# Shaping a nanobody against a DUF2129 protein

The target is a DUF2129 domain-containing protein from Staphylococcaceae: MLEKRIGIYIYFKQNKFIRQLKRYGHLIYVNKEKKYLLLYIYESDLPQTIEALNALKYVNDVLVSEYPNIKREYGTENFEPKDYRVI

The starting nanobody is: QVQLVESGGGLVQAGGSLRLSCAASGSISSANNMGWYRQAPGKQRELVAAIVGKSILLYADSVKGRFTISRDNAKNTVYLQMNSLKPGDTAVYYCNLEAFYYFDVADYWGQGTQVTVSS

The target site consists of tyrosine-rich strands bordered by loops carrying charged residues. Numbering runs sequentially along each chain, and CDR1, CDR2 and CDR3 are the nanobody's binding loops.

All structures and outcomes here are predicted, not measured. Each trial mutates the parent sequence, meaning the best binder so far, and is compared with it.

## The binding loops and the target's strands

Trial 1: What does asparagine 33 to phenylalanine do in CDR1?

Result: It comes out behind in the prediction. Neither version docks reliably, so contacts cannot explain why.

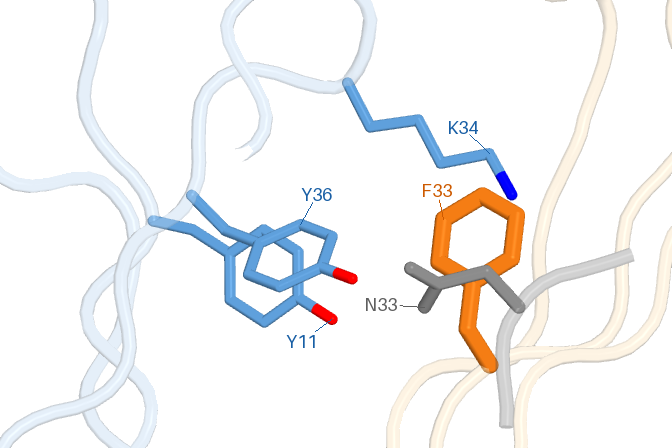
Asparagine 33 (old, gray) to phenylalanine (new, orange) is shown with target Tyr11, Lys34 and Tyr36 (blue). Dashes in these pictures mark polar contacts in a single prediction; some don't hold up in repeat predictions, and the text doesn't count them.

Trial 2: What about leucine 58 to phenylalanine in CDR2?

Result: The prediction is about level, again without a dependable pose. The parent sequence stays.

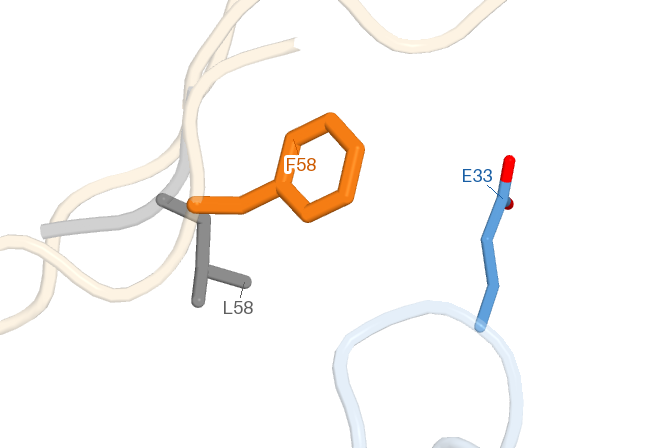
Leucine 58 to phenylalanine appears with target Glu33.

Trial 3: How do alanine 31 to isoleucine in CDR1 and tyrosine 102 to glycine in CDR3 fare?

Result: The pair comes out ahead and enters the parent sequence. A credible pose emerges, with binder Ile31 resting against target Tyr9 and Leu63, and the binder's Gly102 backbone hydrogen bonding to that tyrosine. Added hydrophobic surface and a less bulky loop may both help.

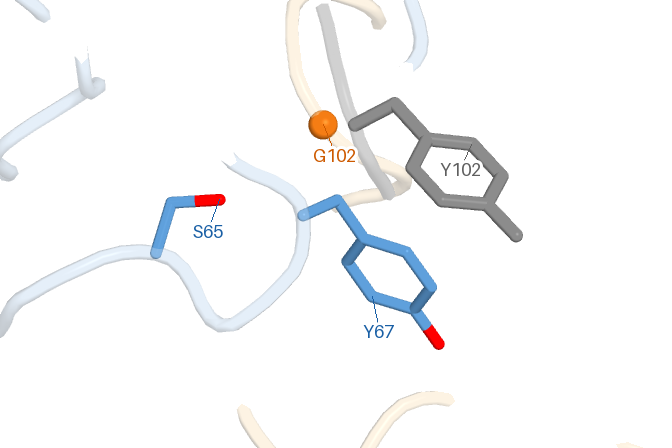
Tyrosine 102 to glycine is drawn with target Ser65 and Tyr67.

Trial 4: What follows from valine 52 to tyrosine in CDR2 with valine 105 to leucine in CDR3?

Result: The variant falls far behind. Binder Val52 had nestled against target Tyr11 and Lys34, and binder Val105 against target Tyr29. No reliable pose remains, suggesting that at least one spot lacks room for a larger side chain.

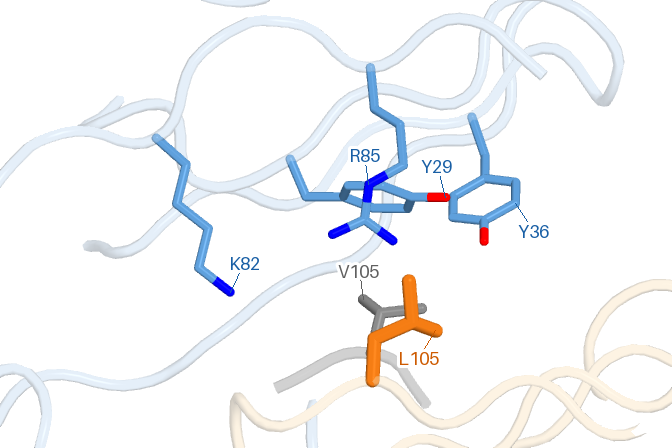
Valine 105 to leucine appears with target Tyr29 and Tyr36.

Trial 5: Suppose we combine lysine 54 to arginine in CDR2 with glycine 102 to tyrosine?

Result: It is roughly a tie, and neither is kept. Binder Arg54 retains the lysine's contact with target Leu63 and adds a salt bridge to Asp61. Binder residue 102 exchanges its bond to target Tyr9 for bonds to Tyr40 and the Arg5 backbone. The pose shifts and binder Ser30 loses its hydrogen bond to target Glu66, perhaps offsetting the gains.

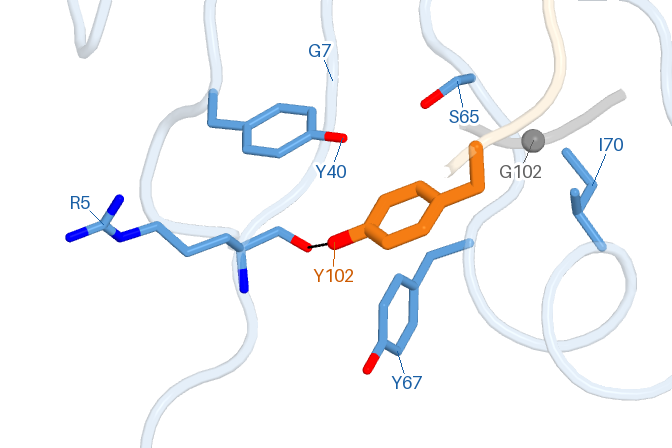
Glycine 102 to tyrosine is shown with target Arg5 and Tyr40.

Trial 6: How about lysine 54 to glutamate with valine 105 to asparagine?

Result: This is far inferior by the score. The originals touched target Leu63 and Tyr29, respectively, and docking now becomes uncertain. Glutamate may repel target Asp61, while polar asparagine may suit an aromatic surface poorly.

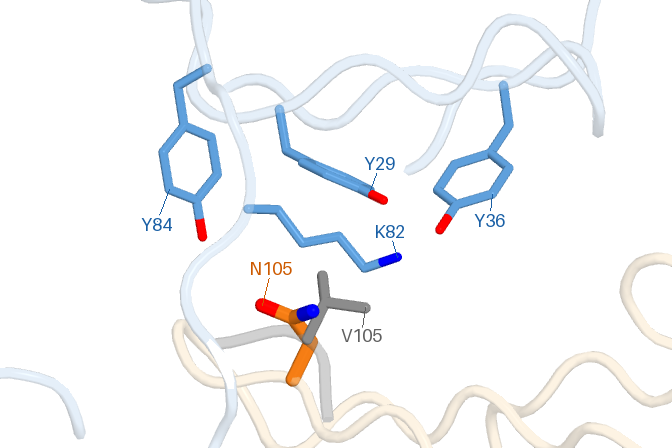
Valine 105 to asparagine appears with target Tyr29 and Tyr36.

Trial 7: What happens with asparagine 33 to serine plus glycine 102 to tyrosine?

Result: The pair comes out behind. Binder residue 33 switches its hydrogen bond from target Tyr11 to Lys34, and binder residue 102 trades its bond to target Tyr9 for packing against Tyr40, Ile70 and Lys71. In the altered pose, binder Ile31 loses both packing partners, a plausible cost.

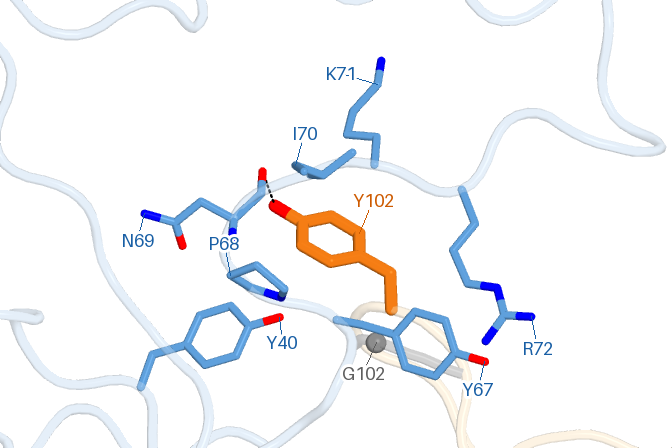
Glycine 102 to tyrosine is drawn with target Tyr40, Ile70 and Lys71.

Trial 8: And asparagine 33 to glycine with tyrosine 101 to tryptophan in CDR3?

Result: By the score, it is inferior. Binder Asn33 had bonded to target Tyr11 and binder Tyr101 had grazed target Tyr67, but neither replacement holds a contact. The binder moves, and although its Asn32 takes over the hydrogen bond, its Ile31 again loses its packing.

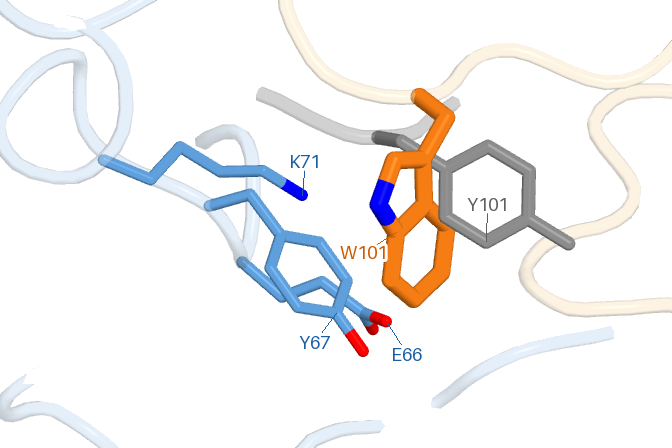
Tyrosine 101 to tryptophan appears with target Glu66, Tyr67 and Lys71.

## Around the target's charged residues

Trial 9: What does lysine 54 to arginine do alone?

Result: It is superior by the score and joins the parent sequence. Where lysine only leaned on target Leu63, arginine also forms a salt bridge with Asp61 and a hydrogen bond to the Val62 backbone. Its broad guanidinium group can serve several partners at once. Binder Tyr102 probably masked this benefit in trial 5.

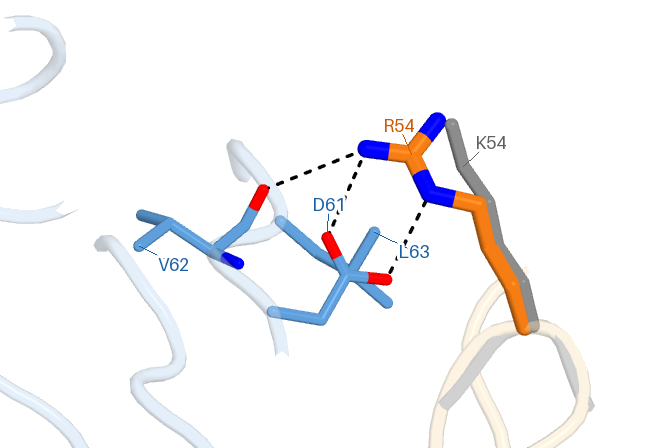
Lysine 54 to arginine is shown with target Asp61, Val62 and Leu63.

Trial 10: Where do isoleucine 31 to glutamate and arginine 54 to histidine lead?

Result: They land behind the parent sequence. Binder Glu31 gains hydrogen bonds to target Tyr9, Ser65 and the Glu66 backbone, but leaves Leu63 and brings its negative charge near that of Glu66. Binder His54 hydrogen bonds to target Asp61 without the salt bridge. Poorer charge pairing may outweigh the new bonds.

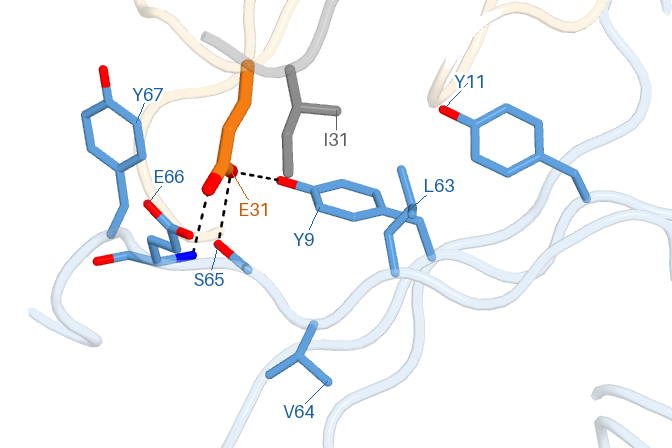
Isoleucine 31 to glutamate appears with target Tyr9, Ser65 and Glu66.

Trial 11: What of isoleucine 56 to tyrosine in CDR2 with glutamate 98 to methionine in CDR3?

Result: The prediction puts them far behind, with no trustworthy pose. Binder Ile56 had packed against target Tyr11 and Asn60. Binder Glu98 had hydrogen bonded to target Asn31 and Tyr36 and paired with the charge of Lys34. Methionine cannot reproduce that network, though the bulkier tyrosine may also hurt.

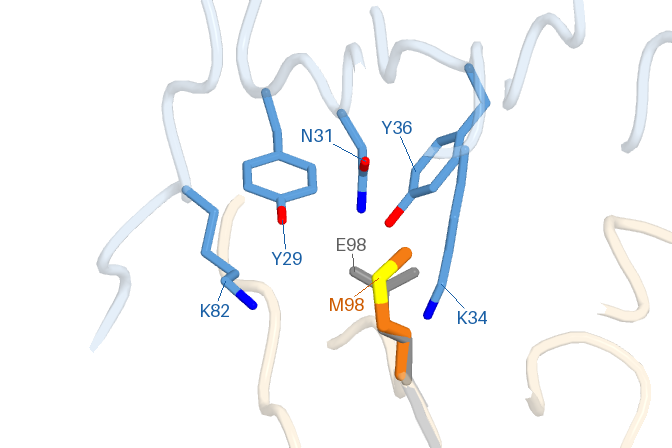
Glutamate 98 to methionine is drawn with target Asn31, Lys34 and Tyr36.

## The aromatic face and its edges

Trial 12: How do glycine 53 to tyrosine in CDR2 and aspartate 107 to leucine in CDR3 perform?

Result: They are far inferior by the score, and docking becomes unreliable. The backbone of binder Gly53 had bonded to target Tyr11, whereas binder Asp107 had no lasting partner. Crowding at position 53 is plausible but is not tested separately.

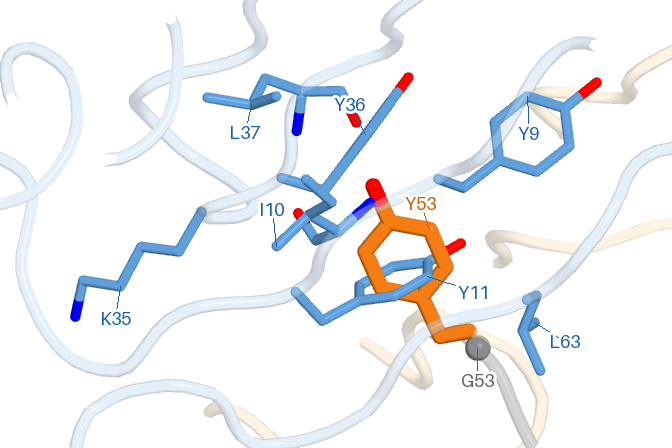
Glycine 53 to tyrosine appears with target Tyr9, Tyr11 and Tyr36.

Trial 13: What does phenylalanine 100 to isoleucine do in CDR3?

Result: It comes out behind. The ring had spanned target Tyr9 and Tyr36, while isoleucine reaches only Tyr9. The pose changes, parting binder Ile31 from target Leu63 and breaking the bond from binder Gly53 to target Tyr11.

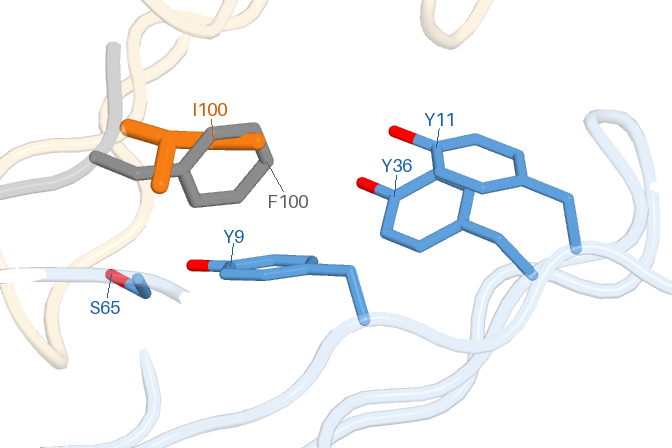
Phenylalanine 100 to isoleucine is shown with target Tyr9 and Tyr36.

Trial 14: And aspartate 104 to tryptophan, in the same loop?

Result: The score hardly changes, so the parent sequence stands. Aspartate had no consistent contact. Tryptophan lies against target Pro81, but binder Gly53 loses its bond to target Tyr11, possibly an even trade.

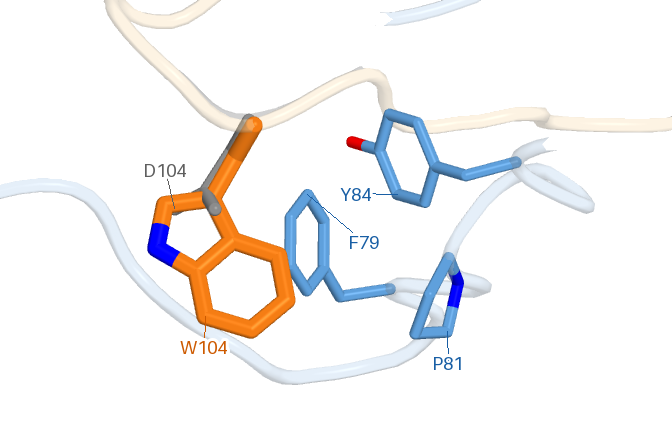
Aspartate 104 to tryptophan appears with target Phe79, Pro81 and Tyr84.

Trial 15: What comes of asparagine 96 to leucine with phenylalanine 103 to leucine, both in CDR3?

Result: The variant trails far behind. Binder Leu96 merely brushes target Lys34, to which asparagine had hydrogen bonded, though binder Tyr37 picks up such a bond. Binder Phe103 had contacted target Tyr40, Lys71, Arg72 and Phe79, whereas the smaller leucine meets Ile28 and Tyr40. Either change could account for the drop.

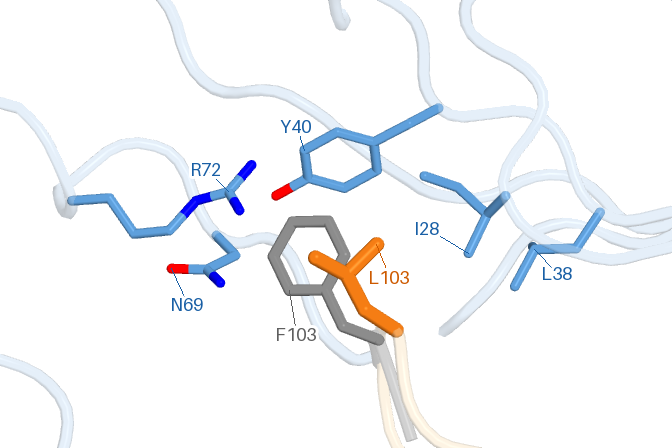
Phenylalanine 103 to leucine is drawn with target Ile28, Tyr40 and Arg72.

Trial 16: How about serine 30 to asparagine in CDR1 with leucine 58 to phenylalanine?

Result: This pair is inferior by the score. Binder residue 30 loses its hydrogen bond to target Glu66. Binder residue 58 stops packing against target Lys34 and only skims Glu33 and Lys35. The pose shifts, perhaps because the larger side chains fit less well.

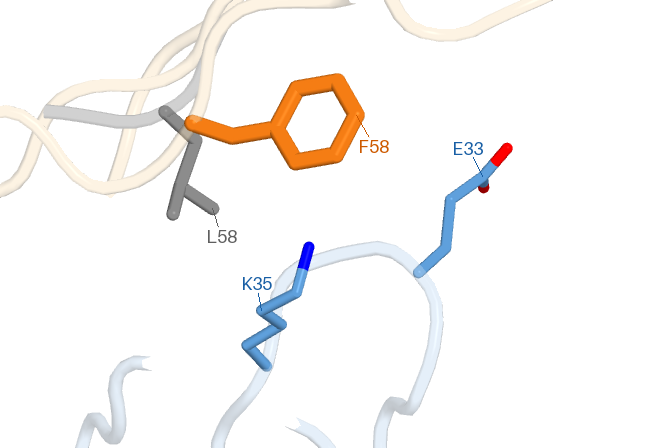
Leucine 58 to phenylalanine appears with target Glu33 and Lys35.

Trial 17: What happens with serine 29 to proline in CDR1 plus phenylalanine 100 to leucine?

Result: They come out far ahead in the prediction, and both enter the parent sequence. Binder Pro29 lightly touches target Tyr67, where serine had no stable contact, and may stiffen its loop. Binder Leu100 keeps both target Tyr9 and Tyr36, unlike isoleucine, perhaps because it branches farther from the backbone.

Binder Gly102 gains a backbone bond to target Tyr29, and binder Phe103 reaches target Ile28, although the binder's Gly53 bond and some of its Glu98 packing disappear. Neither mutation can be credited alone.

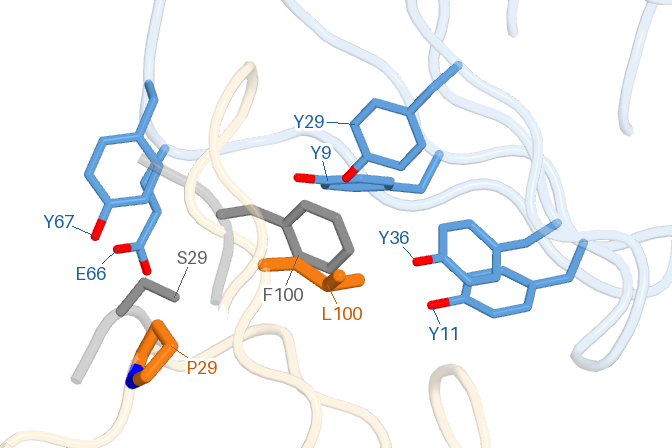
Phenylalanine 100 to leucine and serine 29 to proline appear with target Tyr9, Tyr36 and Tyr67.

Trial 18: What does asparagine 33 to tyrosine do?

Result: It is far inferior by the score. Asparagine had hydrogen bonded to target Tyr11, and the variant has no dependable pose. Since phenylalanine also lost ground, as did pairs containing serine or glycine, this position seems to suit asparagine's particular size and polarity.

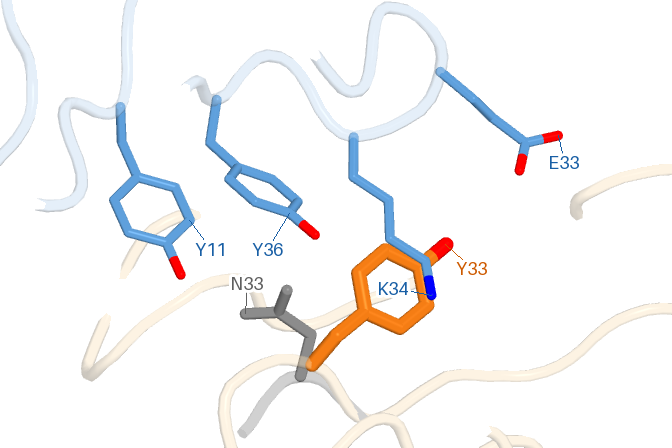
Asparagine 33 to tyrosine is shown with target Tyr11, Lys34 and Tyr36.

## The whole interface

The best design comes out far ahead of the start, with a confidently predicted interface. It carries serine 29 to proline, alanine 31 to isoleucine, lysine 54 to arginine, phenylalanine 100 to leucine and tyrosine 102 to glycine.

Its sequence is: QVQLVESGGGLVQAGGSLRLSCAASGSIPSINNMGWYRQAPGKQRELVAAIVGRSILLYADSVKGRFTISRDNAKNTVYLQMNSLKPGDTAVYYCNLEALYGFDVADYWGQGTQVTVSS

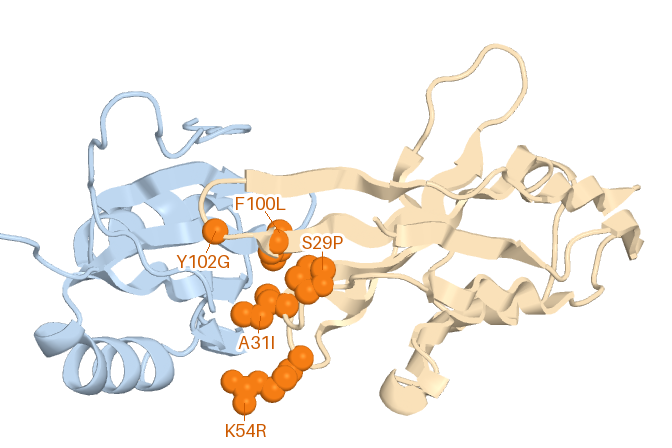
The complex shows the target in pale blue, the binder in pale orange and the mutated side chains as orange spheres.

The predictions favor closely fitted hydrophobic side chains over the target's tyrosines. Binder Ile31 and Leu100 cover target Tyr9, binder Val52 and Ile56 meet target Tyr11, and binder Phe103 and Val105 rest on target Tyr40 and Tyr29, respectively. Binder Gly102 bonds through its backbone, and binder Pro29 is favored in company with Leu100.

They also favor matched polar partners: binder Arg54 with target Asp61, binder Glu98 and Asn96 with target Lys34, binder Asn33 with target Tyr11, and binder Ser30 with target Glu66.

In the binder, the predictions argue against aromatic rings at 33 and isoleucine at 100. On the weaker evidence of paired mutations, they also discourage negative charge at 31 or 54, hydrophobic replacements at 96 or 98, and added bulk at 52, 53, 56, 102 or 105.